# A nanobody against a DUF2249 domain-containing protein

The target was a DUF2249 domain-containing protein from Xanthomonadaceae.

Target sequence: MRIRLDLRHLPPPEPMERILDALSTLAPGQWLDASTPMRPLPLWSLLGRDGFAWRLLEDAPGHARMAIWQRGDAAASVSVEASAPP

Starting nanobody, numbered sequentially along the chain: QVQLVESGGGLVQAGGSLRLSCAASGFIGNIIYMHWYRQAPGKEREWVAAIEAVQGETHYADSVKGRFTISRDNAKNTVYLQMNSLKPEDTAVYYCNVLQVISIGRYEHYWGQGTQVTVSA

Computed backbone of the complex, before any changes:
């Protein structure tokens, strides 16, 4: 199940905070579809350390879009693949 | 715990300049963003500028772009706000803030006590 957040209108650090809050309550089979004004470079190492997988869906000026889910969650991973651009 | 000490505020004429400093101490690991905020009397606190701790990317509110510059000195764990072309509407208490991220779902903001900036016409 996709949880969509469009955070492009928020100044730092609010996009980071909203992503962290959403991930803290992410259930099995869910994935986060987040849009931020820029790539959240500090987030990547935190995700890897804390057992999350992620994939950039879009990376353009003013719009970084990413999918984030729990590593090993096959239902979430399949759902992300079905929704991702080619 | 992170402690923040601001300095550099004061009274300045419109068109003038000030440089604010914020020295961070204590357990300063995992600081991801360093910010300046300001609050004028009777208004909500507003974000002014941010600097990202890893690559040093800077971001500014539209109201200060081209006039203010955020920077940092990593050796001193100090963040600066260079404020040029000051206007009376810049009058506010300026606060330093850091975002420290311990883990997914565990993050903390730390605030300084603030420094007064007054810009006279």
């Amino acid at each position: 199940m996709r949880i969509r957040l469009d955070l492009r209108h928020l100044p730092p650090p609010e996009p980071m905070e909203r992503i962290l809050d959403a991930l803290s309550t992410l259930a099995p089979g869910q994935w986060l579809d987040a849009s931020t004004p820029m790539r959240p470079l500090p987030l990547w190492s935190l995700l890897g350390r804390d057992g999350f997988a992620w994939r950039l869906l879009e990376d353009a000026p003013g719009h970084a879009r990413m999918a984030i889910w729990q590593r090993g969650d096959a239902a979430a991973s399949v759902s992300v693949e079905a929704s991702a651009p080619p | 715990q992170v402690q923040l000490v601001e300095s550099g505020g004061g009274l300045v004429q419109a068109g003038g300049s000030l440089r604010l400093s914020c020295a961070a101490s204590g357990f300063i690991g995992n600081i991801i963003y360093m910010h300046w905020y300001r609050q004028a009397p009777g208004k909500e606190r507003e974000w002014v500028a941010a600097i990202e701790a890893v690559q040093g990317e800077t971001h500014y509110a539209d109201s200060v772009k081209g006039r203010f510059t955020i920077s940092r000195d990593n050796a001193k764990n100090t963040v600066y706000l260079q404020m040029n072309s000051l206007k009376p509407e810049d009058t506010a208490v300026y606060y330093c803030n850091v975002l420290q991220v311990i883990s997914i779902g565990r993050y903390e903001h730390y605030w300084g006590q603030g420094t007064q900036v007054t810009v006279s016409a």

All structures and binding effects described here were computed, and none was measured.

## CDR1 and CDR3 at the target's prolines

The first mutant combined Ile32Val in CDR1 with Leu99Phe in CDR3. Ile32 had rested on the target's Pro42, and Leu99 on its Pro13. Predicted affinity increased, and this mutant became the current lead. Val32 kept the Pro42 contact, while Phe99 extended from Pro13 to the target's helical Met16 and Glu17. The ring's wider coverage was the likelier cause, though the mutations were not separated.

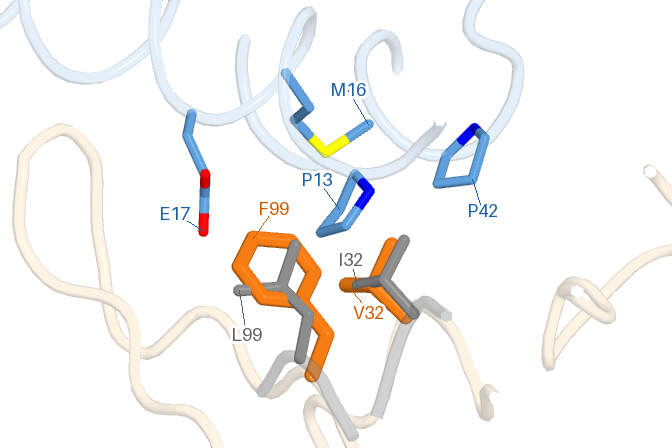
Leu99Phe and Ile32Val with target Pro13, Met16, Glu17 and Pro42, showing old side chains in gray, new ones in orange and target residues in blue. In every panel, a dashed line is a polar contact in that particular model; only those that persist from model to model count as bonds in the text.

Next came Tyr33Val and Ser103Tyr. Tyr33 had covered the target's Pro12 and Pro13, whereas Ser103 only grazed its Arg49 and Asp50. The pair underperformed in silico. Val33 lay against target Leu41 and Pro42 instead, and Tyr103 remained peripheral. Neighboring contacts were reshuffled, with binder His35 leaving Pro13 and binder Glu57 gaining a salt bridge to target Arg39. Removing an aromatic ring from the prolines may have changed how the nanobody sat.

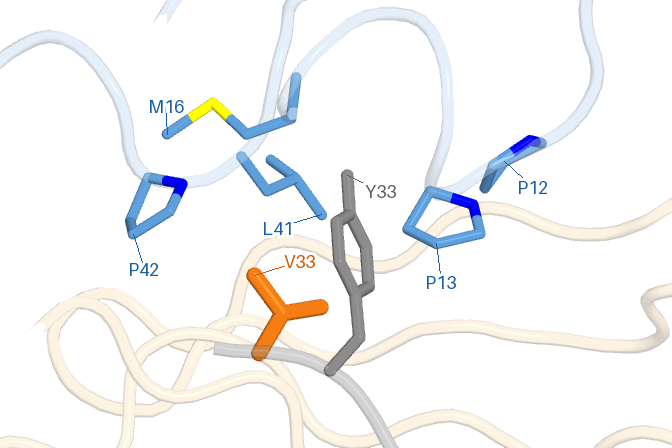
Tyr33Val with target Pro12, Pro13, Met16, Leu41 and Pro42.

## CDR2 at the target's Met38 loop

Val54Asp and Glu57Arg altered CDR2, where Val54 had no stable contact in the current lead and Glu57 just brushed target Leu41. The modelled interface improved, and both mutations were carried forward. Asp54 stayed unengaged, but Arg57 lay along target Met38 and Leu41 and hydrogen-bonded to the backbone of Arg39. Arginine offers a long aliphatic stem and a hydrogen-bond donor at its tip, which probably outweighed binder Glu52 slipping off Pro42.

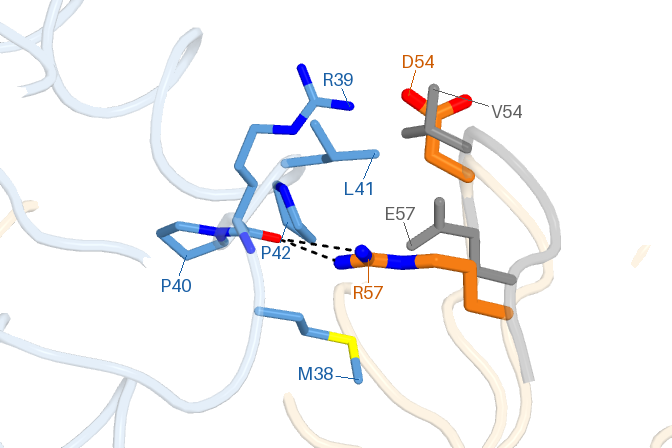
Glu57Arg and Val54Asp with target Met38, Arg39, Pro40, Leu41 and Pro42.

## The rim and the helical face

Asn30Gly and Gly105Glu changed residues at the rim, Asn30 lightly touching target Arg49 and Gly105 skimming Leu20 and Ser24. Together they were expected to hurt. Gly30 made no lasting contact, Glu105 only grazed Ser24, and binder Tyr107 lost its packing against target Asp21. Repulsion from that aspartate or altered loop flexibility could have been responsible.

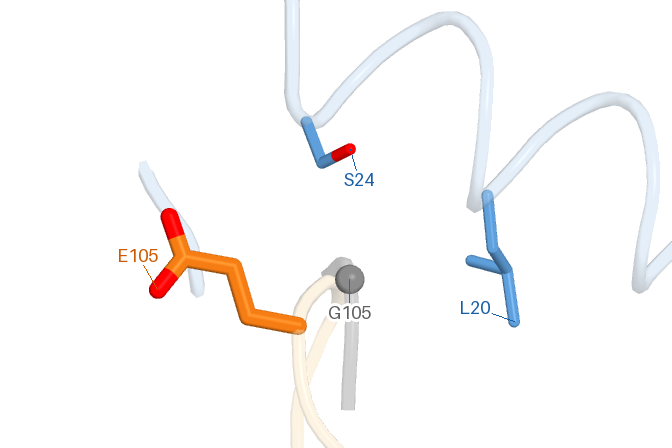
Gly105Glu with target Leu20 and Ser24.

Ile104Val shortened a CDR3 side chain seated against target Leu23, Ser24, Asp50 and Phe52, at a position whose backbone hydrogen-bonded to Asp50. It was predicted to be tolerated, with no clear gain, so the current lead kept isoleucine. Val104 preserved those interactions and also met Leu20 and Leu46. This largely hydrophobic site apparently accepted either β-branched residue.

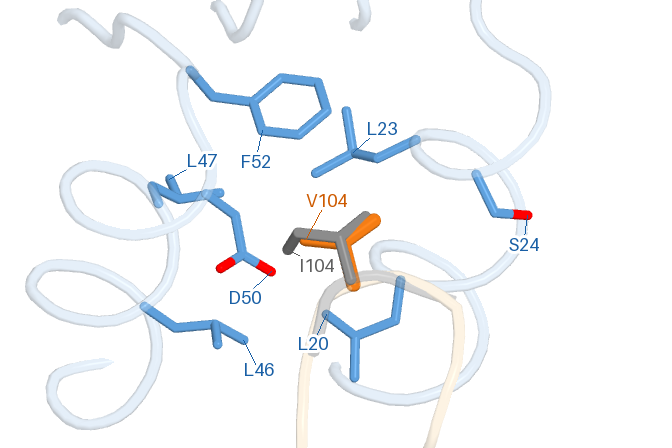
Ile104Val with target Leu20, Leu23, Ser24, Leu46, Leu47, Asp50 and Phe52.

Ile102Tyr was paired with Tyr107Ser. Ile102 had made a backbone hydrogen bond to target Arg49, while Tyr107 lay across Glu17, Leu20 and Asp21 and hydrogen-bonded to Asp21. Predicted affinity decreased sharply. Tyr102 kept the backbone bond, but Ser107 no longer engaged the target, and binder Phe99 lost Met16. New contacts from binder Tyr33 and Glu52 did not compensate. Stripping the tyrosine from the helix was the most plausible cause.

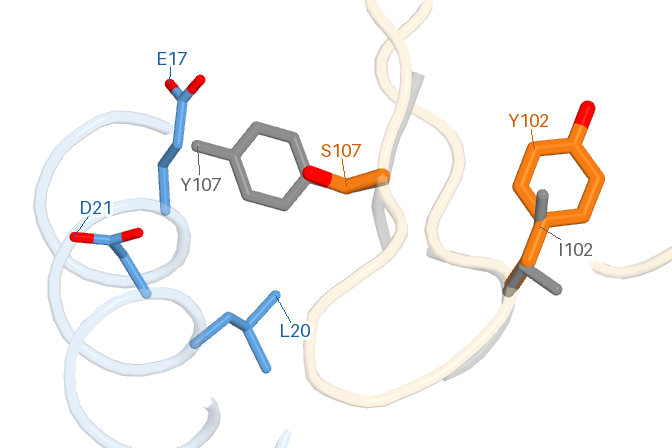
Tyr107Ser and Ile102Tyr with target Glu17, Leu20 and Asp21.

Phe99Asn and Tyr107Phe changed the ring covering target Pro13, Met16 and Glu17 and the ring bonded to Asp21. The combination was predicted to be severely damaging. No reliable binding arrangement emerged, so there were no new contacts to interpret. Asparagine lacks a broad nonpolar face and phenylalanine lacks the hydroxyl, and either loss could have mattered.

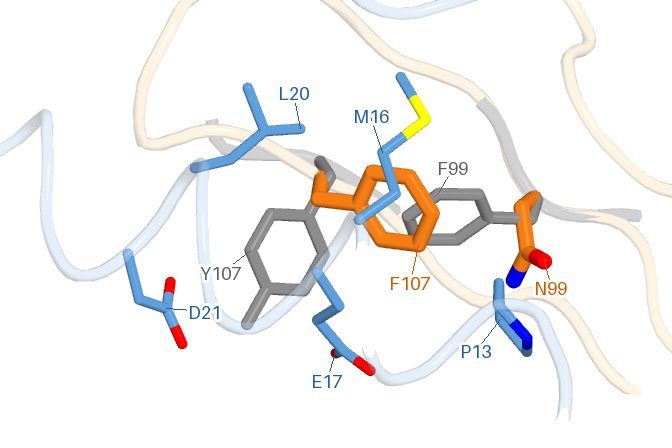
Tyr107Phe and Phe99Asn with target Pro13, Met16, Glu17, Leu20 and Asp21.

The next mutant carried Val32Thr, at the contact with target Pro42, and Ile104Leu, in the site around Leu23 and Phe52. The modelled interface deteriorated. Thr32 still touched Pro42. Leu104 met Leu20, Asp50 and Phe52, but gave up Leu23, Ser24 and the backbone bond to Asp50. Moving the branch point probably spoiled the fit, although the more polar threonine may have contributed.

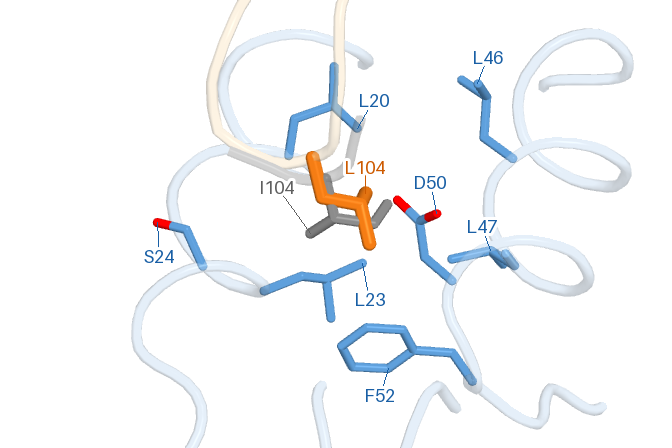
Ile104Leu with target Leu20, Leu23, Ser24, Leu46, Asp50 and Phe52.

Ile104Leu then appeared with Phe99Gly, changing both the residue beside target Phe52 and the one over Pro13, Met16 and Glu17. This mutant underperformed badly in silico and could not be placed on the target with confidence. Because the previous Leu104 mutant had still docked, deleting the side chain at 99 seemed the greater problem.

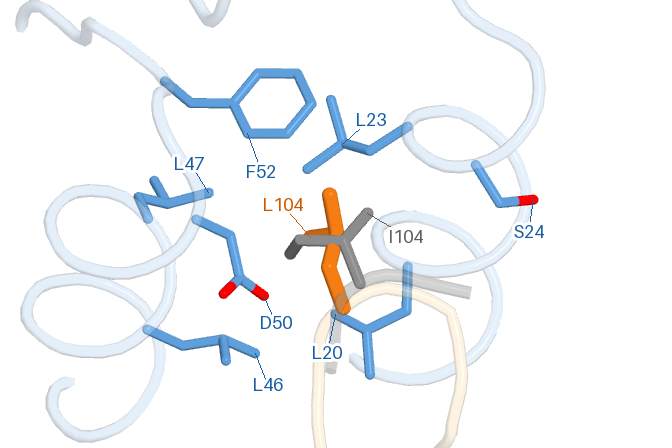
Ile104Leu with target Leu20, Leu23, Ser24, Leu47, Asp50 and Phe52.

## CDR2 around the target's Leu41

Arg57Tyr replaced the residue spanning target Met38, Leu41 and the Arg39 backbone. On its own, it lowered predicted affinity. Tyr57 retained only Leu41, and binder Gln55 lost its contact with that leucine, although Glu52 returned to Pro42. The rigid ring apparently could not follow the loop as arginine had, which supported a real role for Arg57.

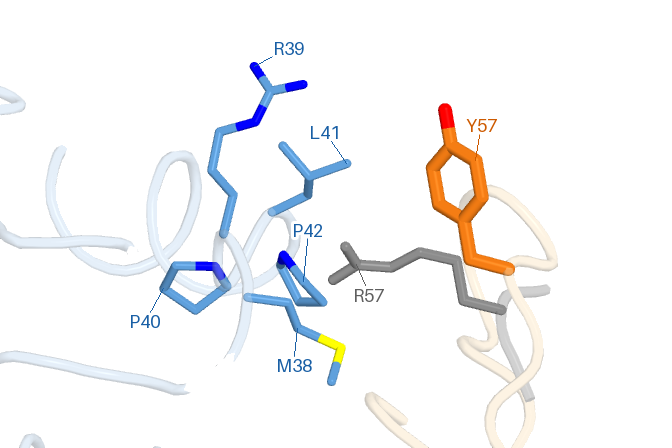
Arg57Tyr with target Met38, Arg39, Pro40, Leu41 and Pro42.

Gln55Phe changed a nearby residue that leaned on target Leu41. It was predicted to be advantageous and joined the current lead. Phe55 covered both Leu41 and Pro42, and binder Glu52 regained Pro42. An aromatic face probably suited this nonpolar patch better than a polar amide did.

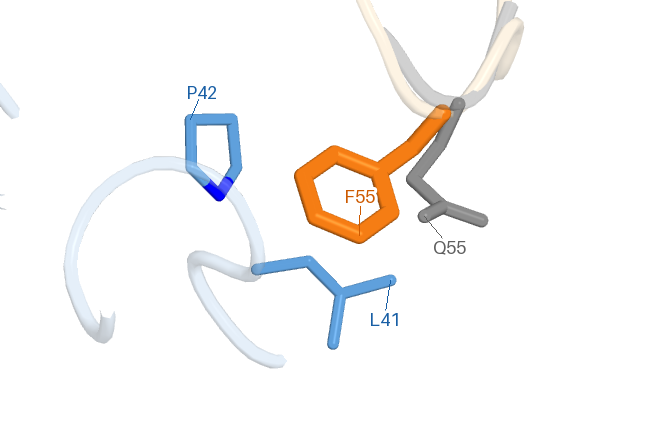
Gln55Phe with target Leu41 and Pro42.

## CDR3 and its neighbors, from the prolines to the helices

Phe99Trp enlarged the ring over target Pro13, Met16 and Glu17. Predicted affinity was essentially unchanged, and phenylalanine stayed. Trp99 kept those contacts, reached Leu20 and hydrogen-bonded to Glu17. There was evidently room for an indole, but the contacts did not explain why it brought no benefit.

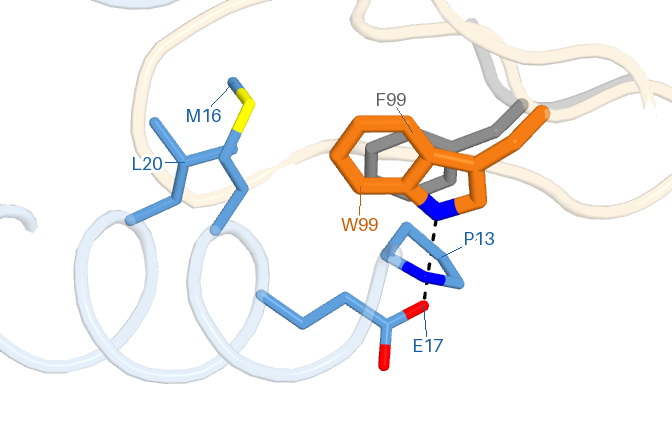
Phe99Trp with target Pro13, Met16, Glu17 and Leu20.

Ala50Leu enlarged a CDR2 residue touching target Pro12, while Phe99Leu restored the original residue over Pro13, Met16 and Glu17. The modelled interface worsened. Leu99 made only glancing contact. Leu50 still met Pro12, but binder Tyr33 and His59 lost that proline, and framework Trp47 lost Pro11. Crowding at 50 and thinner coverage at 99 were both plausible causes.

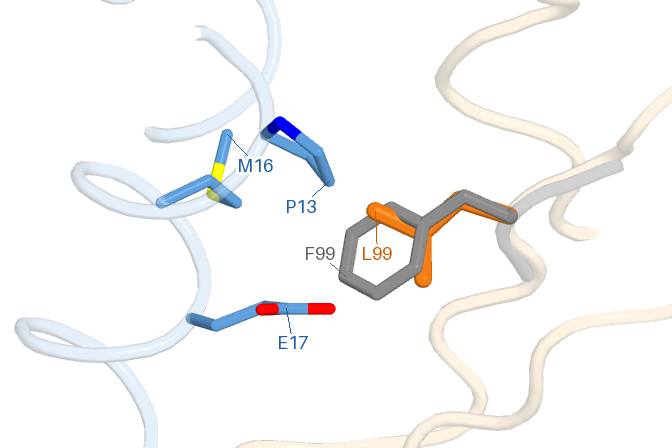
Phe99Leu with target Pro13, Met16 and Glu17.

Ser103Thr and Ile104Phe altered the serine skirting target Arg49 and Asp50 and the isoleucine against Leu23, Ser24, Asp50 and Phe52. This mutant fell behind the current lead in silico. Thr103 remained marginal. Phe104 reached target Leu20, Leu46 and Leu47 but lost Ser24 and the backbone bond to Asp50. Binder Asn30 also lost a hydrogen bond it had by then formed with Arg49. As with leucine, a differently shaped side chain at 104 may have displaced the loop backbone.

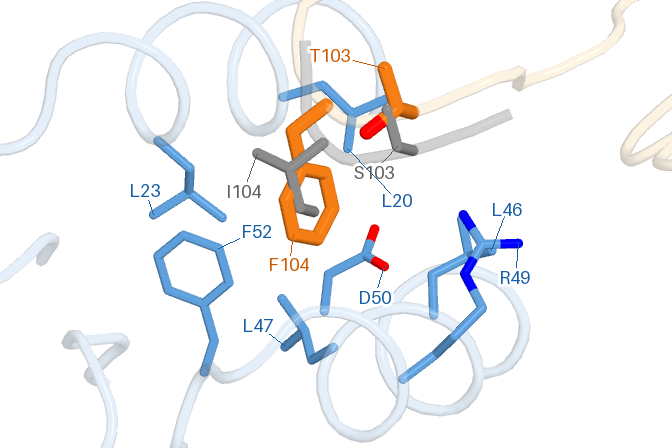
Ile104Phe and Ser103Thr with target Leu20, Leu23, Leu46, Leu47, Arg49, Asp50 and Phe52.

Glu52Asp shortened a CDR2 residue resting on target Pro42, and Ser103Ile changed the serine at the edge of Arg49 and Asp50. The prediction was that these would hurt. Asp52 scarcely reached Pro42, and Ile103 stayed peripheral, though binder Ile104 picked up Leu46. The shorter reach may have been costly, as may a hydrophobic residue left beside charged ones.

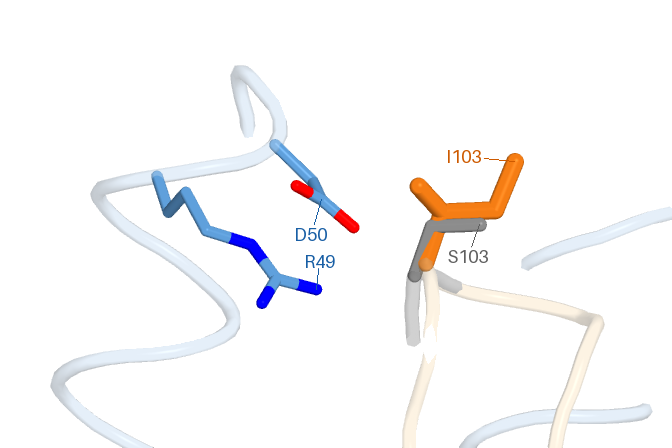
Ser103Ile with target Arg49 and Asp50.

His109Trp replaced a CDR3 histidine that touched target Pro13 and hydrogen-bonded to Glu17. Predicted affinity fell steeply. Yet Trp109 kept both interactions and packed against Glu17, to which binder Tyr107 gained a hydrogen bond. The only visible loss was the bond from binder Asn30 to target Arg49. These contacts did not account for so large an effect.

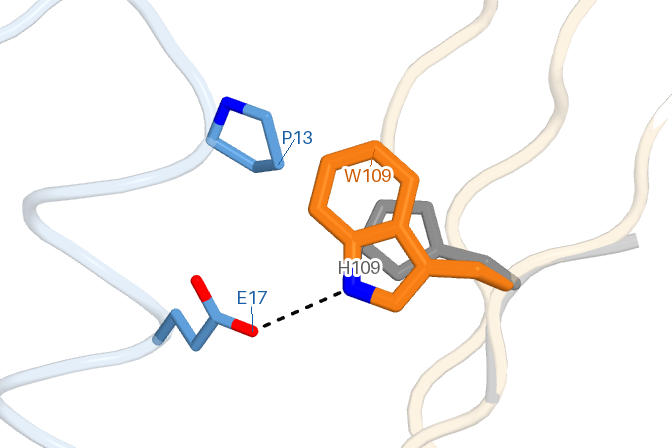
His109Trp with target Pro13 and Glu17.

## What the target wants from a binder

The best design carried Ile32Val, Val54Asp, Gln55Phe, Glu57Arg and Leu99Phe. It had a confidently modelled interface and far outperformed the starting nanobody in silico.

Final sequence: QVQLVESGGGLVQAGGSLRLSCAASGFIGNIVYMHWYRQAPGKEREWVAAIEADFGRTHYADSVKGRFTISRDNAKNTVYLQMNSLKPEDTAVYYCNVFQVISIGRYEHYWGQGTQVTVSA

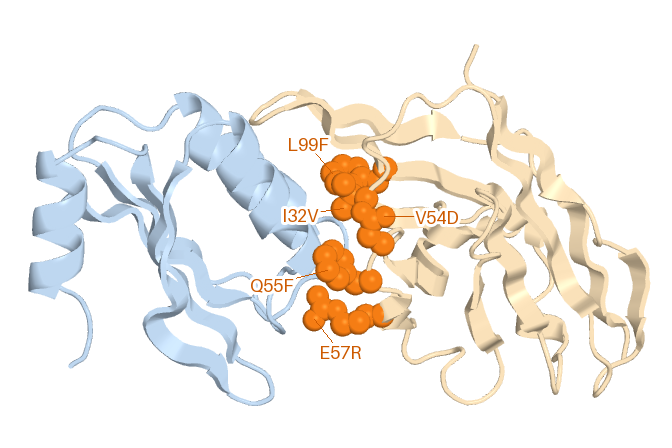
The final complex, with the target in pale blue, the binder in pale orange and side chains that differ from the start as orange spheres.

The predictions favored aromatic faces over the target's proline-containing loops. At binder position 99, phenylalanine or tryptophan covered Pro13, Met16 and Glu17, while Phe55 suited Leu41 and Pro42. Binder Tyr33, His35, Trp47, Ala50 and His59 enclosed the stretch from Pro11 to Pro13. Binder Arg57 supplied the length and hydrogen bonding to follow the loop at Met38.

On the helical face, the predictions favored isoleucine or valine at binder position 104, with the CDR3 backbone bonded to target Arg49 and Asp50. They also favored keeping binder Tyr107 against target Asp21 and binder His109 against Glu17.

The clearest substitutions to avoid were tyrosine at 57 and tryptophan at 109, each predicted to be damaging alone. Evidence from paired mutations also argued, less directly, against small or polar residues at 99, leucine or phenylalanine at 104, replacing Tyr33 or Tyr107, shortening Glu52, and adding bulk at 50, 103 or 105.